# Mutating a minibinder against a YbjN domain-containing protein

The starting design is a 67-residue minibinder whose second and third helices lie against a YbjN domain-containing protein, covering a helical stretch and the neighbouring strands.

Target sequence: MQEDECRRLLEALLRDSGVPWEQSGVWTRFRFREGVMVWELACRCRRGEVLIYSRYPMAAREWAAALEACGEANGALTRGAMFLQGETPVFRIRADLGDPYSARERLAEALEYSAAVMARYWGAFQNACRG

Starting binder: MSGKEYLRKLIRQARRTVSNREEAKIAVEDLQFAIGRYFVRGRISKEELEELAAELKRFYKDFVLNR

On binder helix 2, Glu29 and Phe33 rest on target Phe83, while Gln32 hydrogen-bonds to the backbone of target Leu84. On helix 3, Ala53, Leu56, Lys57 and Tyr60 gather around target Trp63, and Lys46 forms a salt bridge with target Glu68.

All structures and binding outcomes here are computed predictions, not measurements. Each variant is made from the template, the best design so far, and compared with it.

## Lys57Arg

Should we expect Lys57Arg to boost binding? No, expect a decline. In helix 3, arginine keeps lysine's contact with target Trp63 and adds a salt bridge to target Glu87. That apparent gain leaves the decline unexplained, and Lys57 stays.

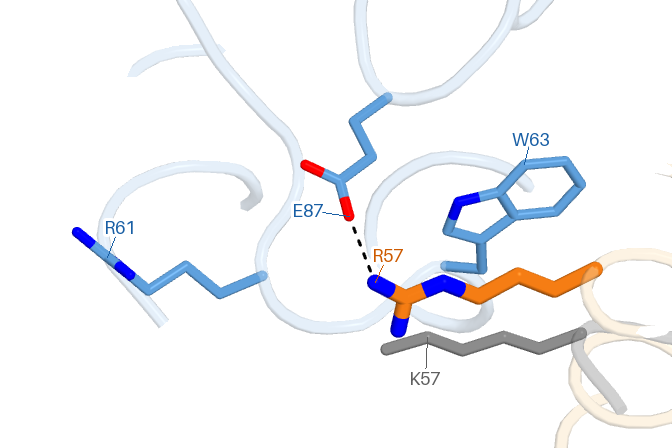
Lys57Arg beside target Arg61, Trp63 and Glu87, with the old side chain gray, the new one orange and target residues blue. The close-ups each come from a single predicted structure, whose polar contacts are dashed; only those that persist from model to model count as bonds in the text.

## Phe33Ile

Would Phe33Ile bind better or worse than the template? Far better, by prediction. Phenylalanine lies against target Ala81 and Phe83, whereas isoleucine keeps only the Ala81 contact, and binder Glu29 gains a hydrogen bond to target Gln85. A smaller hydrophobic side chain may let helix 2 settle more comfortably against the strand. This variant becomes the template.

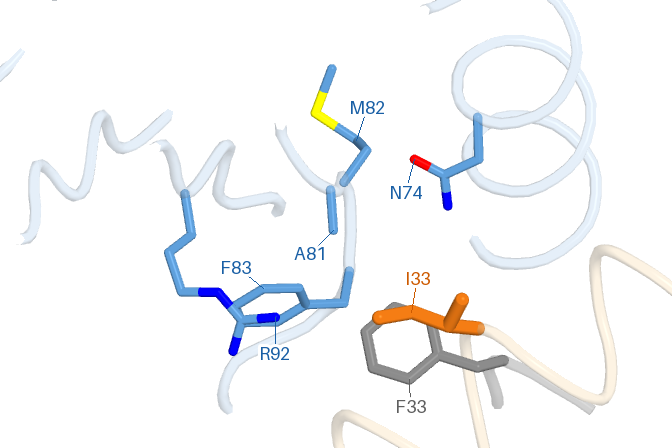
Phe33Ile near target Asn74, Ala81, Met82, Phe83 and Arg92.

## Lys46Arg/Glu50Leu

Does Lys46Arg/Glu50Leu improve binding, or is it a liability? It is predicted to be a serious liability. In the template's helix 3, Lys46 pairs with target Glu68 and Glu50 touches target Ala64, but the variant cannot be placed reliably. Arginine keeps the positive charge in a different shape and leucine removes a negative one; their effects cannot be separated here.

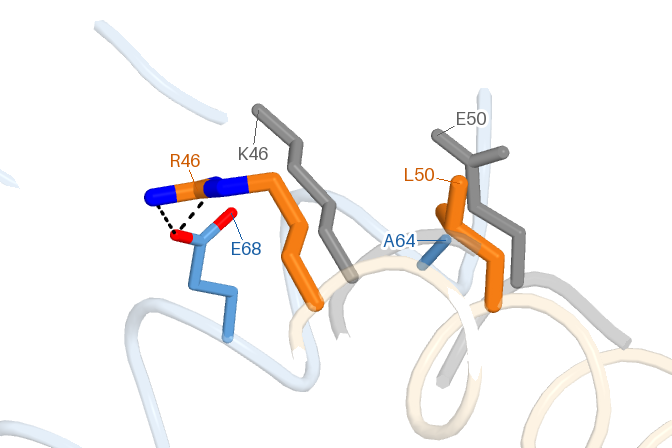
Lys46Arg/Glu50Leu with target Ala64 and Glu68.

## Lys46Leu

Could Lys46Leu weaken the interaction? Yes, a severe weakening is expected. Leucine has no charge with which to replace the salt bridge to target Glu68, and no dependable binding arrangement emerges. The charge pair probably helps anchor helix 3.

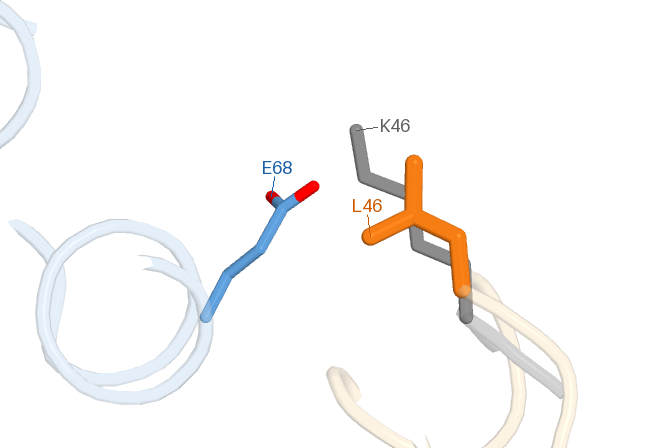
Lys46Leu opposite target Glu68.

## Ala53Ile/Leu56Gln

Does Ala53Ile/Leu56Gln make the binder less sticky? Yes, much less in the model. Ile53 still touches target Trp63 but trades target Ala64 for Leu67, and Gln56 loses leucine's hold on that tryptophan. The binder shifts, drawing Val28 off target Trp63 and Leu49 off target Glu68, and new contacts with target Arg44 and Tyr53 do not compensate. Added bulk, added polarity or both could be responsible.

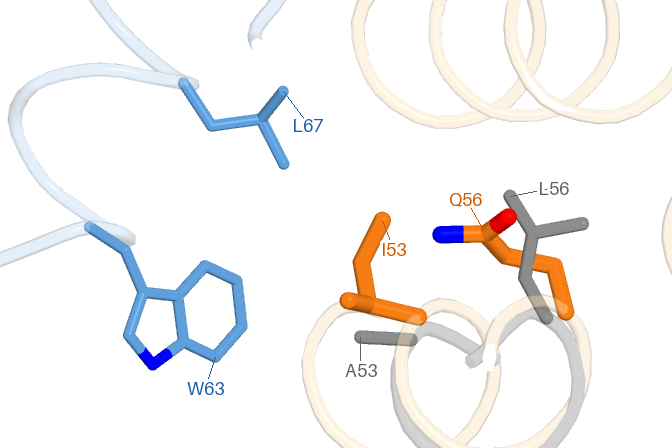
Ala53Ile/Leu56Gln near target Trp63 and Leu67, with the old binder laid onto the new pose.

## Leu49Phe

Up, down or flat: where does Leu49Phe send binding? Predicted binding goes sharply down. The ring keeps leucine's contact with target Glu68 and also reaches target Leu67. However, binder Val28 and Tyr60 lose target Trp63, and binder Glu50 loses target Ala64. Extra bulk on helix 3 seems to disturb the surrounding fit.

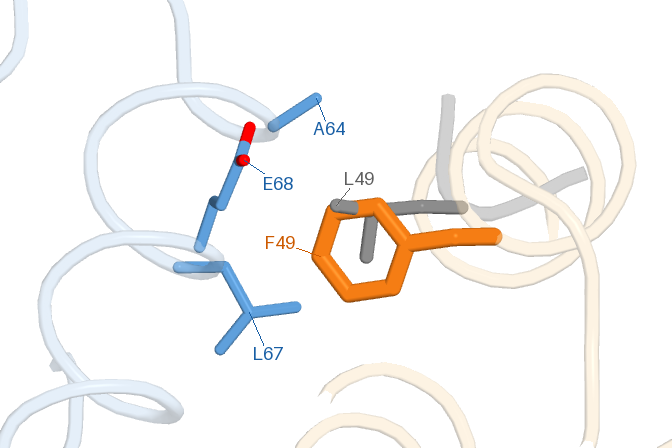
Leu49Phe beside target Ala64, Leu67 and Glu68.

## Tyr60Thr

Should we expect Tyr60Thr to strengthen binding? No, expect a steep decline. Tyr60 touches target Trp63 and Gly86 and hydrogen-bonds to the glycine's backbone. With threonine, the binder's position becomes uncertain. Although it also has a hydroxyl, threonine is probably too short to reach that loop from helix 3.

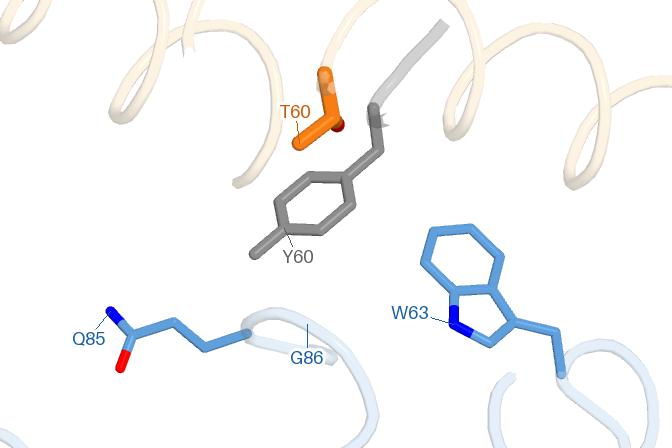
Tyr60Thr near target Trp63, Gln85 and Gly86.

## Leu56Gln

Would Leu56Gln alone bind better or worse than the template? The prediction is far worse. A polar amide replaces the hydrocarbon that lies against target Trp63, and no convincing complex results. This mutation is therefore damaging even without Ala53Ile, which suggests that the tryptophan ring needs a hydrophobic neighbour here.

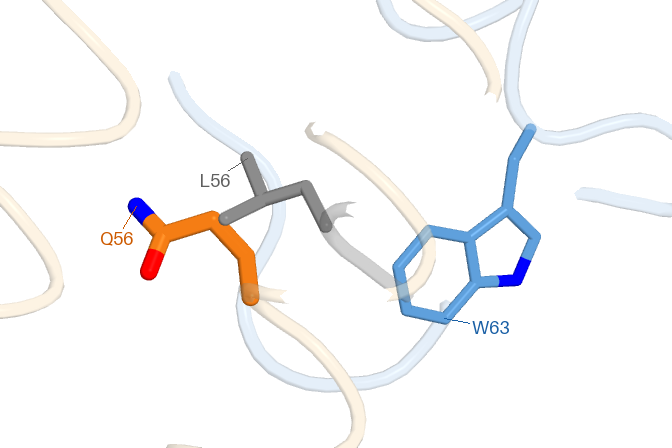
Leu56Gln beside target Trp63.

## Ala53Phe

Is Ala53Phe an improvement or a liability? It is a major liability in the model. Like isoleucine, phenylalanine keeps target Trp63 and exchanges target Ala64 for Leu67. The binder again moves: Glu22 pairs with target Arg44 and Arg46, while Val28 leaves target Trp63 and Gln32 leaves target Leu67. Alanine's small size probably lets helix 3 sit close to the target.

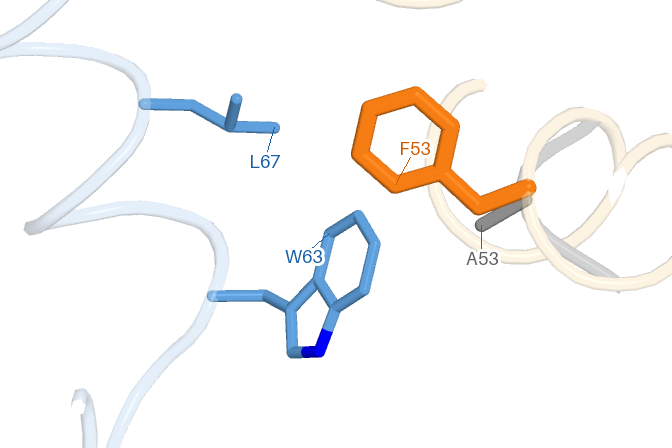
Ala53Phe near target Trp63 and Leu67, with the old binder laid onto the new pose.

## Gln32Leu/Tyr60Phe

Could Gln32Leu/Tyr60Phe weaken the interaction? Yes, it is predicted to weaken it greatly, leaving no trustworthy placement. Leucine lacks the amide that bonds to the backbone of target Leu84, and phenylalanine lacks the hydroxyl for the backbone of target Gly86. Losing these directional bonds is a plausible cause, though neither mutation is isolated.

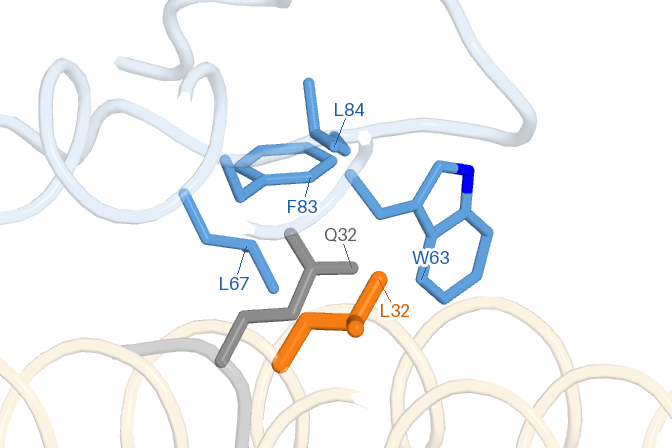
Gln32Leu among target Trp63, Leu67, Phe83 and Leu84.

## Glu50Met

With Glu50Met, does the binder become less sticky? Yes, it is computed to be far less sticky. Both glutamate and methionine rest against target Ala64, so the contacts do not account for the loss.

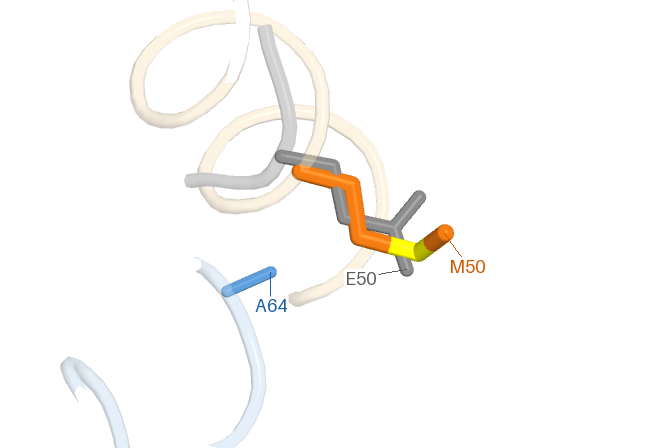
Glu50Met beside target Ala64.

## Glu50Lys/Phe63Ala

Does binding go up, down or stay flat with Glu50Lys/Phe63Ala? Up, according to the prediction. Lys50 keeps the contact with target Ala64, and binder position 63, further along helix 3, has no lasting target contact before or after. A positive charge might suit the neighbourhood of target Glu68, but no new salt bridge appears, and neither mutation can be credited alone. Both enter the template.

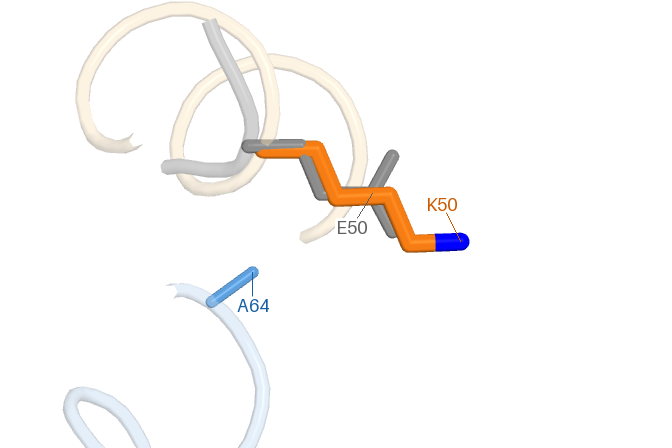
Glu50Lys beside target Ala64.

## Gln32Arg

Should we expect a boost from Gln32Arg? No, expect a large drop. Gln32 nestles among target Trp63, Leu67 and Leu84, bonding to the backbone of the last. With arginine, the model finds no reliable fit, perhaps because a longer, charged side chain is hard to accommodate among these hydrophobic residues.

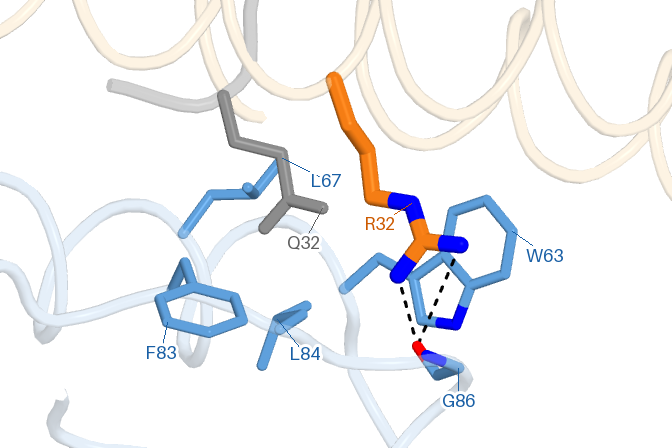
Gln32Arg among target Trp63, Leu67, Phe83, Leu84 and Gly86.

## Gln32Tyr/Ile33Met

Would Gln32Tyr/Ile33Met bind better or worse than the template? It is expected to bind far worse. Tyr32 touches target Leu67 and Phe83 but lacks the bond to target Leu84. Met33 presses on target Asn74 and Ala81, which isoleucine only grazes in the current template. The binder shifts, and its Val28, Leu49 and Ala53 lose contacts with the target helix. The missing hydrogen bond may matter, although either mutation could contribute.

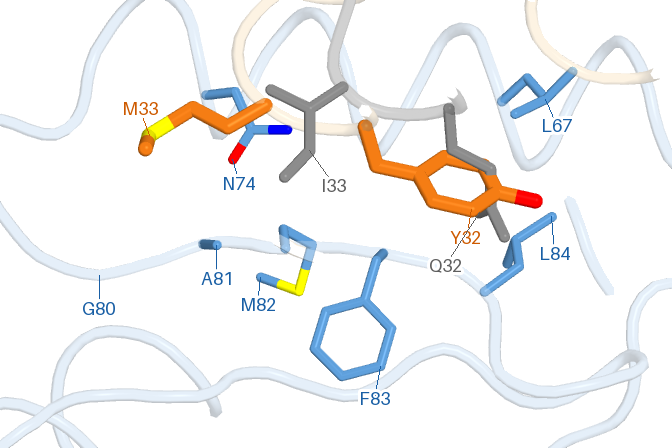
Gln32Tyr/Ile33Met near target Leu67, Asn74, Ala81, Phe83 and Leu84.

## Lys46Ile

Does Lys46Ile help binding or hinder it? It greatly hinders predicted binding. Isoleucine merely brushes target Glu68, and firmer contact between binder Ile33 and target Ala81 does not make up for the lost salt bridge. As with Lys46Leu, the missing charge is the likely cause.

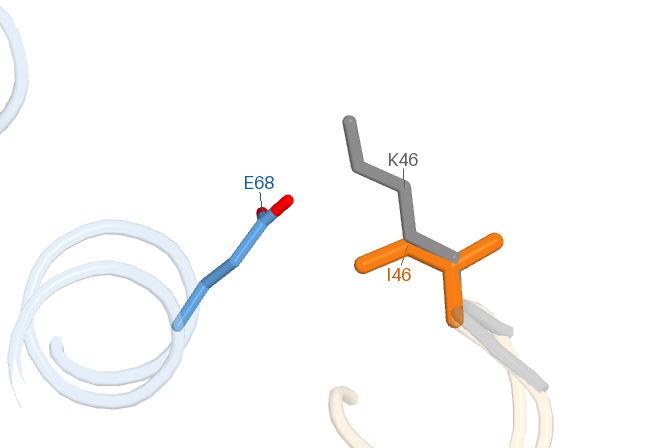
Lys46Ile opposite target Glu68.

## Ile33Gln

Could Ile33Gln weaken the interaction? Yes, the modelled interaction is much weaker. Both side chains touch the target only lightly, but the nearby polar contacts change. Binder Gln32 moves its backbone bond from target Leu84 to Gly86, binder Tyr60 loses its bond to that glycine, and binder Glu29 loses a salt bridge with target Arg92. Isoleucine may serve mainly to keep its neighbours aligned.

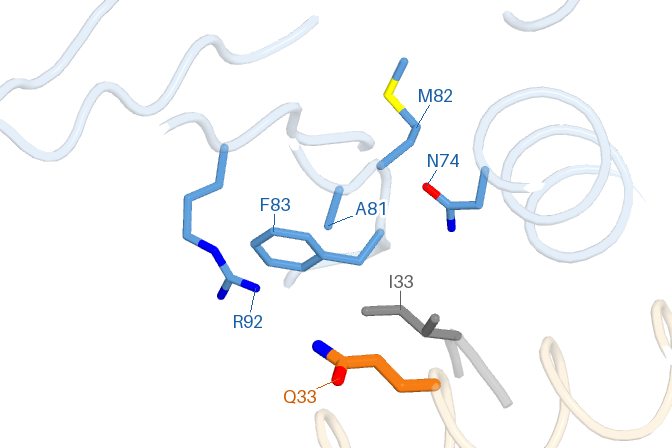
Ile33Gln near target Asn74, Ala81, Met82, Phe83 and Arg92.

## Glu29Val

Does Glu29Val leave the binder less sticky? No, it is predicted to become stickier. Valine gives up the hydrogen bond to target Gln85 and the salt bridge to target Arg92 but stays against target Phe83, while binder Lys57 gains a salt bridge with target Glu87. A compact hydrophobic group may suit the phenylalanine ring better than a carboxylate does. Val29 joins the template.

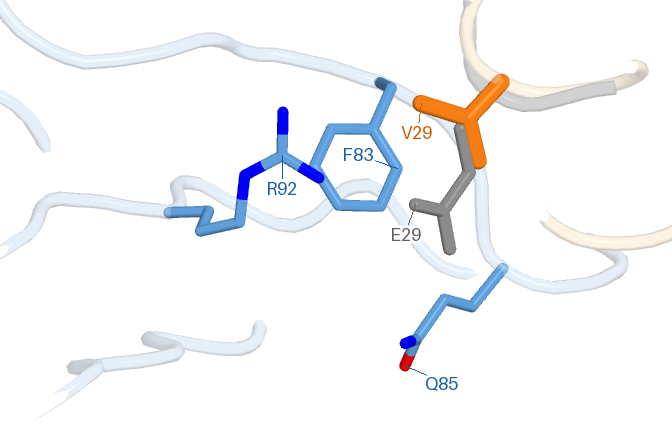
Glu29Val beside target Phe83, Gln85 and Arg92.

## Val40Ala

Up, down or flat: how does Val40Ala affect binding? Predicted binding goes down. On helix 2, valine covers target Gly71 and Glu72, whereas alanine scarcely reaches the glycine. Valine probably fills space left by glycine's lack of a side chain, and it is retained.

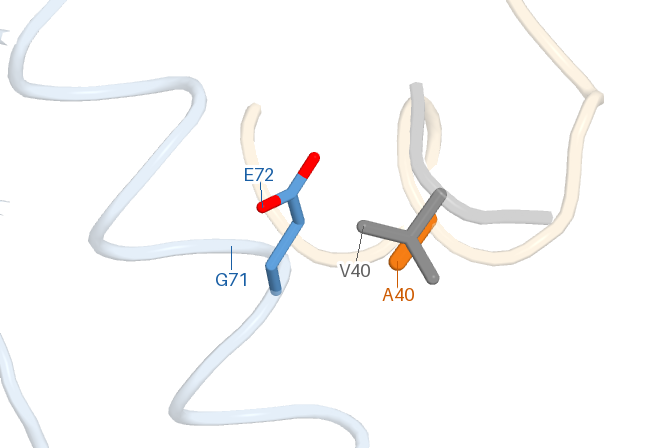
Val40Ala beside target Gly71 and Glu72.

## Phe33Ile/Glu50Lys/Phe63Ala/Glu29Val

The best design overall carries these four mutations. It is predicted to bind far better than the starting design, and its interface is modelled with confidence.

Final binder: MSGKEYLRKLIRQARRTVSNREEAKIAVVDLQIAIGRYFVRGRISKEELKELAAELKRFYKDAVLNR

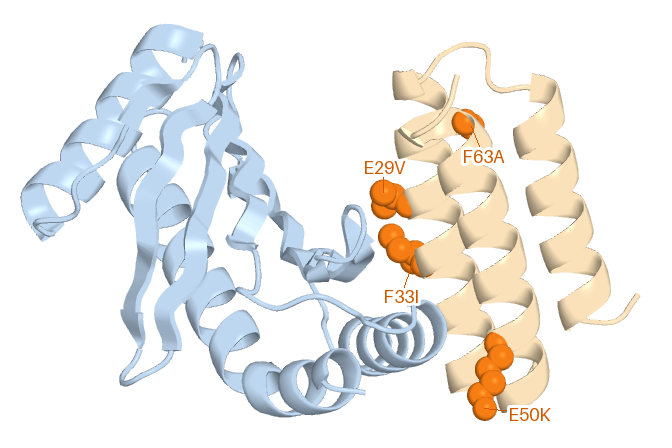
The final complex, with the target pale blue, the binder pale orange and side chains that differ from the start as orange spheres.

## What this target wants from a binder

The predictions favor a close hydrophobic fit around target Trp63, supplied by binder Val28, Leu56, Tyr60, the hydrocarbon stem of Lys57 and a small Ala53. Binder Leu49 and Val40 extend the fit along the target helix, while compact, branched Val29 and Ile33 suit the strand around target Phe83.

The favored polar anchors are binder Lys46, paired with target Glu68, and binder Gln32, bonded to the backbone of target Leu84. Binder Lys50 and Ala63 are favored together, with their separate effects unknown.

On the binder, the predictions argue against extra bulk at 49 and 53, glutamine at 33 and 56, shorter side chains at 40 and 60, methionine at 50, and replacing Gln32 or Lys46. They also caution against judging a mutation by the contacts it adds, since several variants gain new ones while the established fit comes apart.